Scientist: The target is Immunity protein 26, or possibly one domain of it: MGRKSYNEGDVFLIPMHDGRFAVCQVICALRDRFKKAFSFGVMSIQRDETVSLEDGEFLVYSYGKRKSNVIFTSPKLLKDGTWRIIGNIPLTPAKKELQVFQCAGGVYNGDEFIRMVPPEEYSQYITMGVAGFELVQNHLLEMSNDK

The starting minibinder has 94 residues: SKEEAFQYLLSHLNPEQQFVMKGMKEYADKYIGDPKEDLNDLKQMLISFAFSLNDLGIDTEELMKKIKNAKSKEELAEIIQKDAFEGLGKSFLN

Modelled complex:
Amino acid sequence: MGRKSYNEGDVFLIPMHDGRFAVCQVICALRDRFKKAFSFGVMSIQRDETVSLEDGEFLVYSYGKRKSNVIFTSPKLLKDGTWRIIGNIPLTPAKKELQVFQCAGGVYNGDEFIRMVPPEEYSQYITMGVAGFELVQNHLLEMSNDK
Amino acid sequence: SKEEAFQYLLSHLNPEQQFVMKGMKEYADKYIGDPKEDLNDLKQMLISFAFSLNDLGIDTEELMKKIKNAKSKEELAEIIQKDAFEGLGKSFLN
């Protein structure tokens, strides 16, 4: 039984609870440290599952006092096909910058460890706060209302 | 004592696990009680520590679930002290 693979830049659909679809793009496909997580951004939210493969900027959500356009979660639903991959668009340079994150005070670029930082610097980086699937749904709903 | 429970936990960890666990304690001690810190920001940061520990081989799945469900900073502080610092150490008593 082989595992399903996914790659940086893969475009995939998340079925939302209200029947709409979020069009998402993989940012980090983590293979080494943190392989139980991946990160993605949301380019659009649509009522129709039929989607043209087009690049777009990531939508923004709020969590706590911060705004972000990057979500970390489990790749389980990507690997089992529930979140269906529809193609790949190479990440732009701006989107590759979103591959830098901190986790437990370590700064990483994808799988590559960069350096440790003190707690007062954590807020300077995207935080790997691995969201459960219900929190992902809540972020998607917020993104659909935010302009 | 709380310090004794924490030192017991550390005594069973390898150096990489100890480093992350000490970072978690430092962060928790500094920020959970800070009235300026938002509950969801605290949860996200503490999840990052718990996930890193999980990657290093410590079973933190139930801990992360409790952190995600915490409804207040008081509840979060209790979870971190009892389920992380005291609770993870209990797995080594048997």
């Amino acid at each position: 039984m082989g595992r399903k693979s996914y790659n940086e830049g893969d475009v995939f659909l998340i079925p939302m609870h209200d029947g709409r679809f979020a069009v998402c793009q993989v940012i980090c496909a983590l293979r080494d440290r943190f392989k139980k997580a991946f990160s993605f951004g949301v380019m659009s939210i649509q009522r129709d599952e039929t989607v043209s493969l087009e690049d777009g900027e990531f939508l923004v959500y709020s969590y706590g006092k911060r705004k972000s356009n990057v979500i970390f979660t489990s790749p389980k639903l990507l690997k089992d096909g529930t979140w269906r991959i529809i193609g790949n668009i190479p990440l732009t340079p701006a989107k590759k910058e979103l591959q830098v994150f901190q986790c437990a005070g370590g700064v990483y670029n994808g799988d590559e460890f960069i350096r440790m930082v003190p707690p007062e610097e954590y807020s300077q980086y995207i935080t790997m706060g691995v969201a459960g699937f219900e929190l992902v749904q809540n972020h998607l709903l917020e993104m659909s209302n935010d302009k | 004592s709380k310090e004794e429970a924490f030192q017991y936990l550390l005594s069973h960890l390898n150096p990489e696990q100890q480093f992350v666990m000490k970072g978690m304690k430092e962060y928790a001690d500094k920020y959970i009680g800070d009235p300026k810190e938002d509950l969801n920001d605290l949860k996200q940061m503490l999840i990052s520590f718990a996930f890193s520990l999980n990657d290093l081989g410590i079973d933190t799945e139930e801990l992360m679930k409790k952190i995600k469900n915490a409804k207040s900073k008081e509840e979060l502080a209790e979870i971190i002290q009892k389920d992380a610092f005291e609770g993870l150490g209990k797995s080594f008593l048997n």

Where does it sit?

Colleague: Across the target's loops around F34, K65, A104 and G129, and neighbouring strands and helices. All the structures and outcomes here are predicted, and none is measured.

Scientist: What does F51G do in the binder's helix 3?

Colleague: The modelled interaction gets far weaker, so the start remains the parent. F51 lies against the target's F34, K36, A37, M128 and V130. Glycine probably leaves that space empty, though the variant cannot be placed reliably.

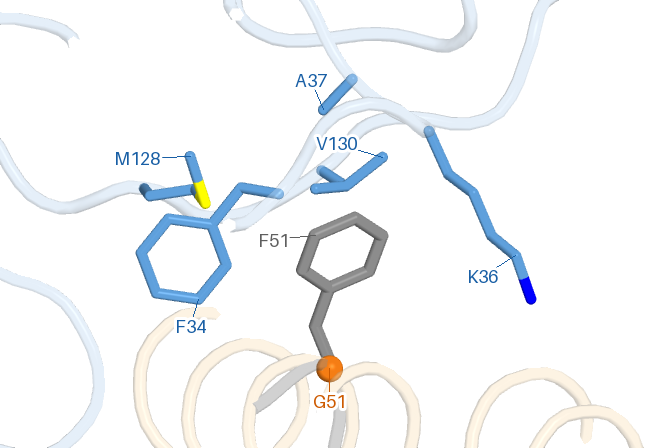
F51G laid onto the parent's pose near F34, K36 and M128, with the old residue gray, the new orange and the target's blue. Here and below, any dashes link polar atoms that lie close in one sampled model; some don't hold up in repeat predictions, and the text doesn't count them.

Scientist: And S52M, next door?

Colleague: It comes out far ahead in the prediction and becomes the parent. Serine only grazes the target's R33, F34, C103 and A104, while methionine settles against them and Y108. Its long, flexible side chain seems to fill a gap, although the binder's D55 loses touch with F34.

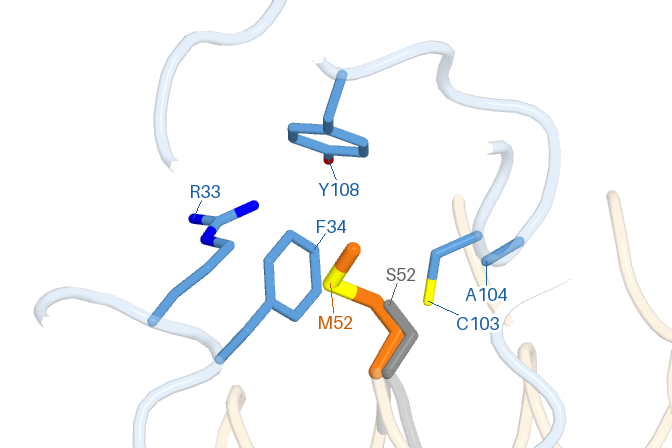
S52M with target R33, F34, C103, A104 and Y108.

Scientist: What about D55W, a turn further along?

Colleague: Predicted binding hardly moves, and the parent stays. Aspartate forms a salt bridge with the target's R33, while tryptophan simply rests against it, perhaps an even trade.

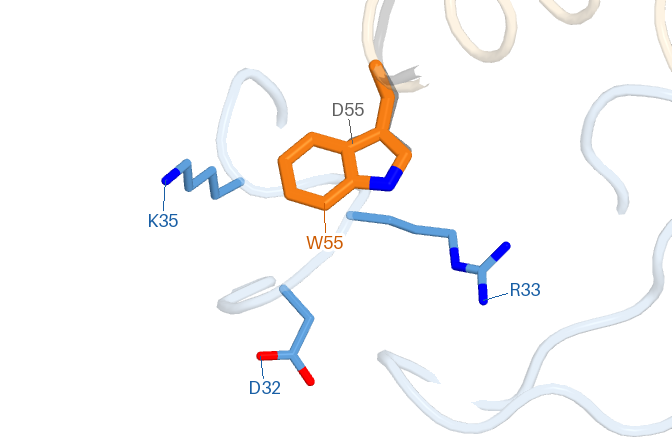
D55W with target D32, R33 and K35.

Scientist: How does I47N fare, mid-helix?

Colleague: It is predicted to diminish binding sharply and is dropped. Isoleucine covers the target's G129, whereas asparagine finds no lasting contact. The binder's Q44 gains target T127, but its M52 loses C103. Glycine leaves the backbone accessible, which probably suits a nonpolar partner.

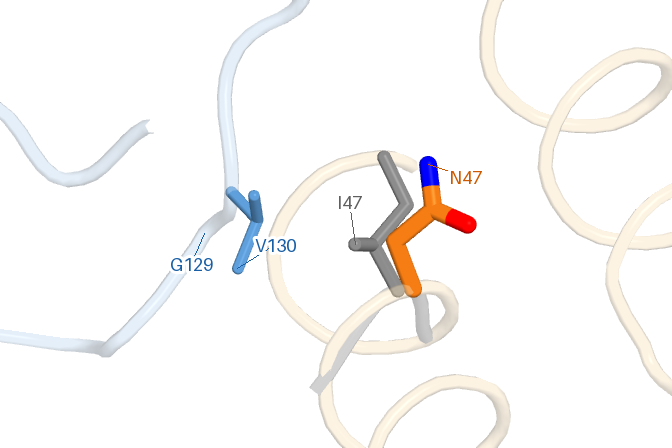
I47N with target G129 and V130.

Scientist: And K30N, in helix 2?

Colleague: That falls far behind in the prediction, so lysine stays. K30 makes a salt bridge with the target's E120, which short, neutral asparagine cannot form. That may explain the loss, but the variant's placement is uncertain.

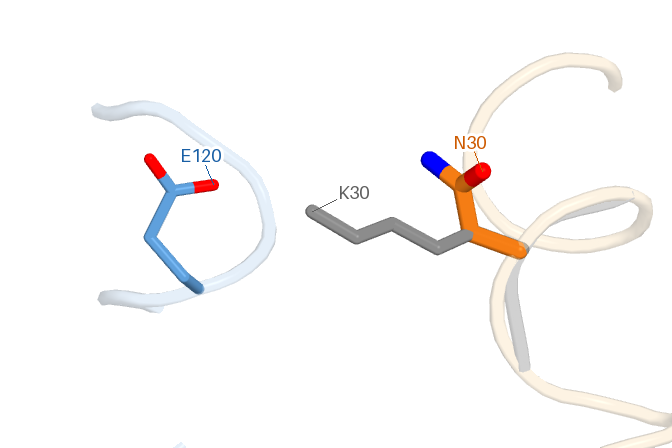
K30N laid onto the parent's pose, with target E120.

Scientist: What happens with D41N and M52L together in helix 3?

Colleague: The modelled interaction gets much weaker, and neither is kept. N41 retains a hydrogen bond to the target's K65 backbone and adds one to Y63's, but leaves G64. Leucine keeps target R33 and A104 while losing F34, C103 and Y108. Its shorter reach may matter, but neither mutation is isolated.

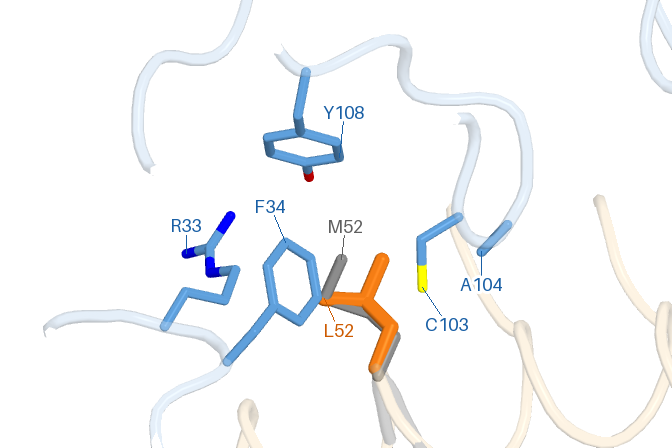
M52L with target R33, F34, C103, A104 and Y108.

Scientist: What about Q44H, in the same helix?

Colleague: Predicted binding drops steeply, so glutamine stays. Both residues touch the target's Y63 and G129, and histidine even adds a hydrogen bond to G129's backbone. The contacts don't explain this loss.

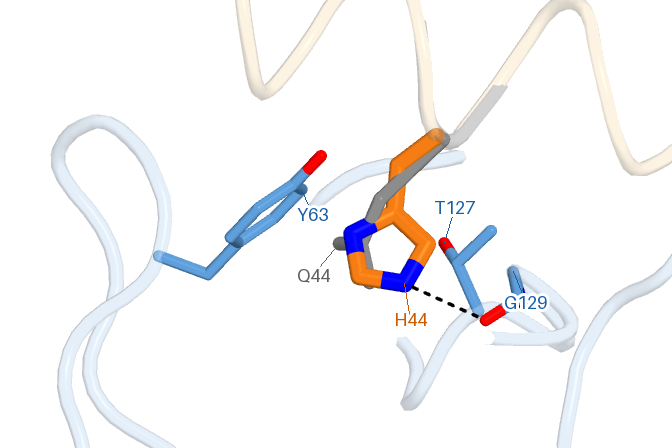
Q44H with target Y63, T127 and G129.

Scientist: And M45V beside it?

Colleague: It is predicted to boost binding and joins the parent. Methionine touches the target's Y122 and T127, valine only Y122. A compact side chain may fit more easily, though the contacts alone show no gain.

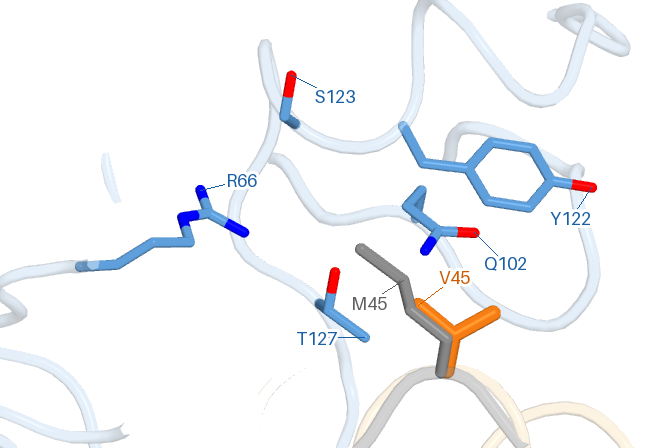
M45V with target Q102, Y122 and T127.

Scientist: How do F51V and M52Y do as a pair?

Colleague: They come out far behind in the prediction and are discarded. Valine only brushes the target's F34, M128 and V130. Tyrosine hydrogen-bonds to target Y108 but gives up F34 and C103. Poorer packing at either position could be responsible.

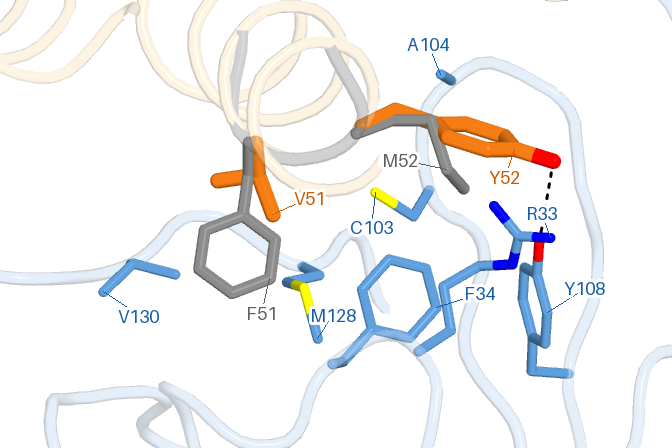
F51V and M52Y with target F34, Y108, M128 and V130.

Scientist: And F51Y alone?

Colleague: The prediction is level, so phenylalanine stays. Tyrosine preserves the ring's contacts and hydrogen-bonds to the target backbone at F34, K36 and A37, while the binder's N54 loses its bond to K36. That loss and the cost of burying a hydroxyl may cancel the gain.

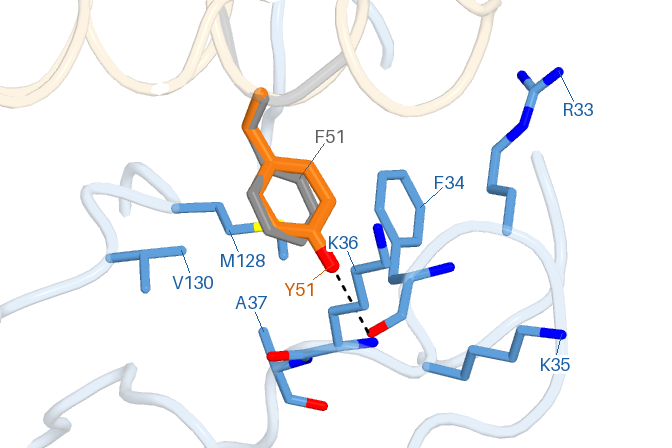
F51Y with target F34, K36, A37, M128 and V130.

Scientist: What about D55V with K68E, which is in helix 4?

Colleague: The modelled interaction gets stronger, and both enter the parent. Valine trades the salt bridge for packing against the target's R33 and F34, while the binder's M52 lets go of R33. At 68, the hydrogen bond moves from the target's V130 backbone to G132's, and glutamate also touches L135. Either mutation, or both, could supply the gain.

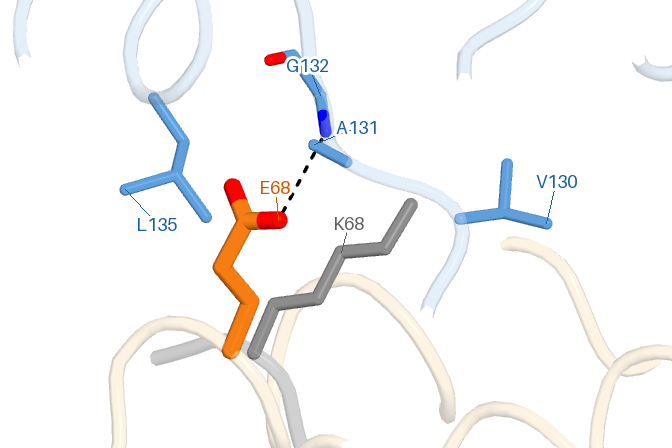
K68E with target V130, A131, G132 and L135.

Scientist: And E16D in helix 2, with V55H?

Colleague: Predicted binding holds steady, and the parent stands. The shorter aspartate loses E16's salt bridge to the target's R33. Histidine leaves target F34 but hydrogen-bonds to R33's backbone, possibly compensating.

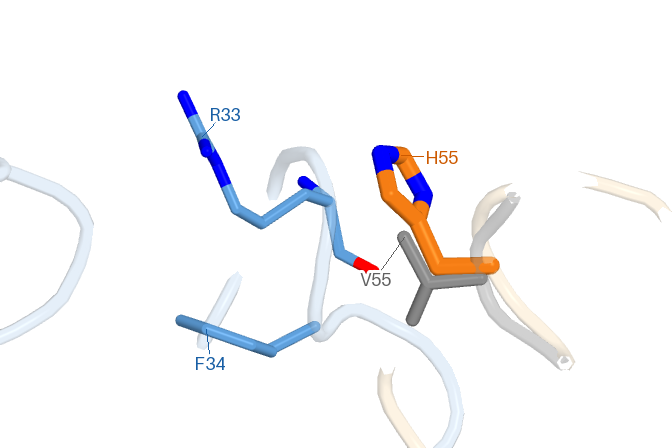
V55H with target R33 and F34.

Scientist: What does Q44L do?

Colleague: It ties with the parent in the prediction and isn't kept. Leucine retains the target's Y63 and G129 and adds T127. Glutamine's amide therefore seems dispensable, and histidine's trouble may lie in its ring shape.

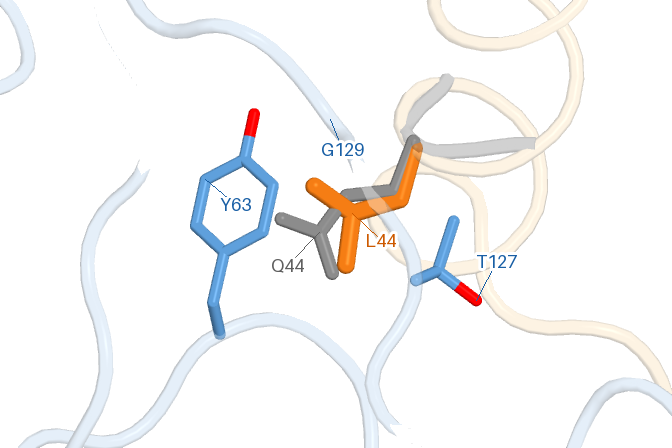
Q44L with target Y63, T127 and G129.

Scientist: And N40E, early in helix 3?

Colleague: The modelled interaction is about as strong, so asparagine stays. Glutamate keeps the target's Y63 and adds G64. However, the binder's D41 leaves G64, and its K36 and D41 both lose hydrogen bonds to target K65, perhaps offsetting that.

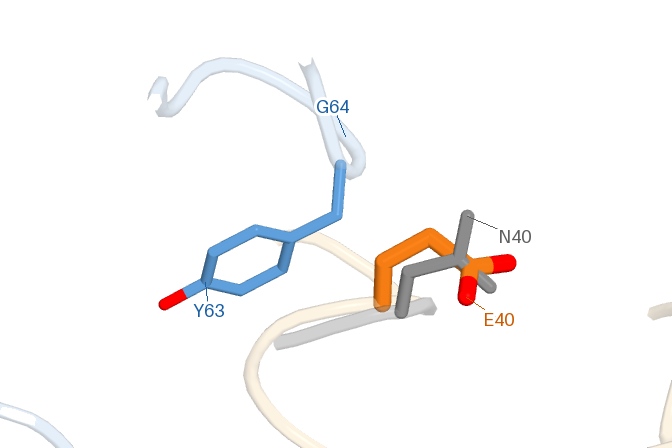
N40E with target Y63 and G64.

Scientist: How about V20W, in helix 2?

Colleague: There is little predicted difference, and it is set aside. Valine scarcely reaches the target's A104, whereas tryptophan hydrogen-bonds to its backbone. The binder's F49 loses target Y122, so the added bulk may just exchange one contact for another.

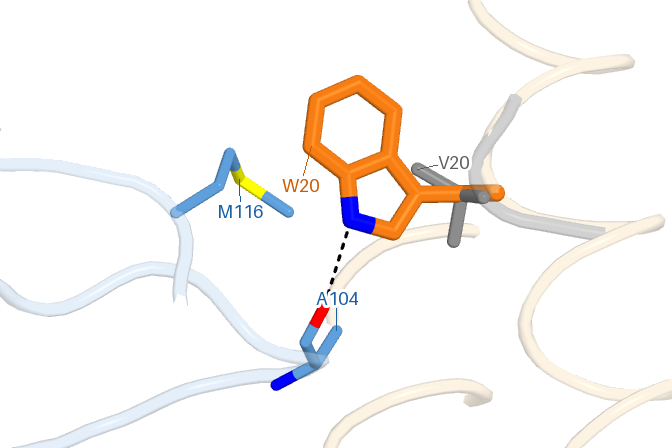
V20W with target A104 and M116.

Scientist: What does F51R do?

Colleague: It comes out roughly even in the prediction, leaving the parent unchanged. Arginine only skims the target's K36, C103, M128 and V130, while the binder's M52 picks up Y108. These contacts don't explain why losing the ring is tolerated, though arginine is at least large, unlike glycine or valine.

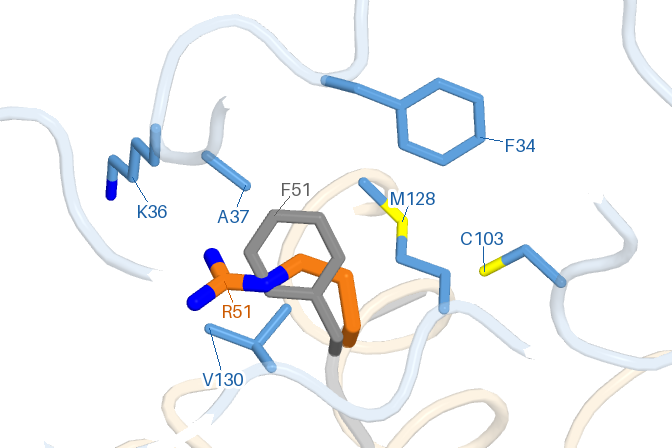
F51R with target F34, K36, C103, M128 and V130.

Scientist: And D38T, in the loop before helix 3, with V55Y?

Colleague: Predicted binding is much the same, and neither carries forward. Threonine keeps the target's K65 but loses G64. Tyrosine keeps target R33 but loses F34, and the binder's E16 salt bridge goes too. These contacts appear to have some slack.

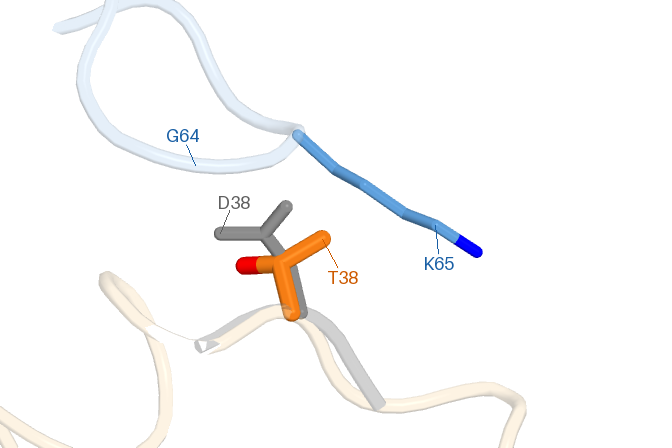
D38T with target G64 and K65.

Scientist: What about Y27I in helix 2, with V45Q?

Colleague: The prediction is a draw, so the parent remains. Both positions still touch the target's Y122. Isoleucine adds P119, and glutamine hydrogen-bonds to Q102 and T127. Elsewhere the binder's D41 gains target R66, but its Y31 loses P119 and its Q44 loses G129, so the changes may balance.

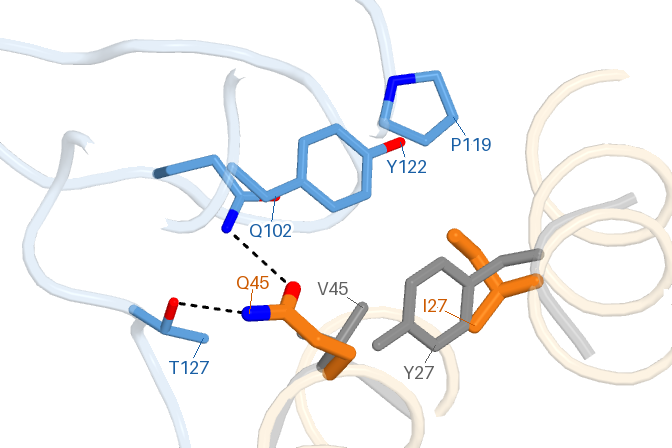
Y27I and V45Q with target Q102, P119, Y122 and T127.

Scientist: Which variant ranks best overall?

Colleague: The one carrying M45V, S52M, D55V and K68E. It is predicted to bind far better than the start, with a confidently modelled interface: SKEEAFQYLLSHLNPEQQFVMKGMKEYADKYIGDPKEDLNDLKQVLISFAFMLNVLGIDTEELMKKIENAKSKEELAEIIQKDAFEGLGKSFLN

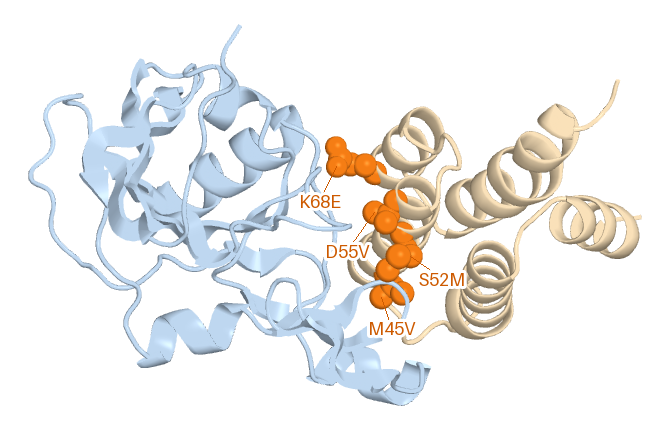
The final complex, with the target pale blue, the binder pale orange and the side chains that differ from the start as orange spheres.

Scientist: So what does this target want from a binder?

Colleague: The predictions favor an interface built on the binder's helix 3, with nonpolar I47 over target G129 and flexible M52 against F34, C103 and A104. Binder position 51 appears to need a large side chain, with phenylalanine, tyrosine and arginine about equal. Valine is preferred to methionine at 45, and glutamine or leucine suits 44. Position 55 is permissive, though V55 and E68 help as a pair. Lysine is favored over asparagine at 30, even though its salt bridge is not among the final contacts.

They disfavor glycine at 51, asparagine at 47, histidine at 44 and serine at 52, along with the pairs D41N with M52L and F51V with M52Y. Extra hydrogen bonds alone are no guarantee of stronger predicted binding.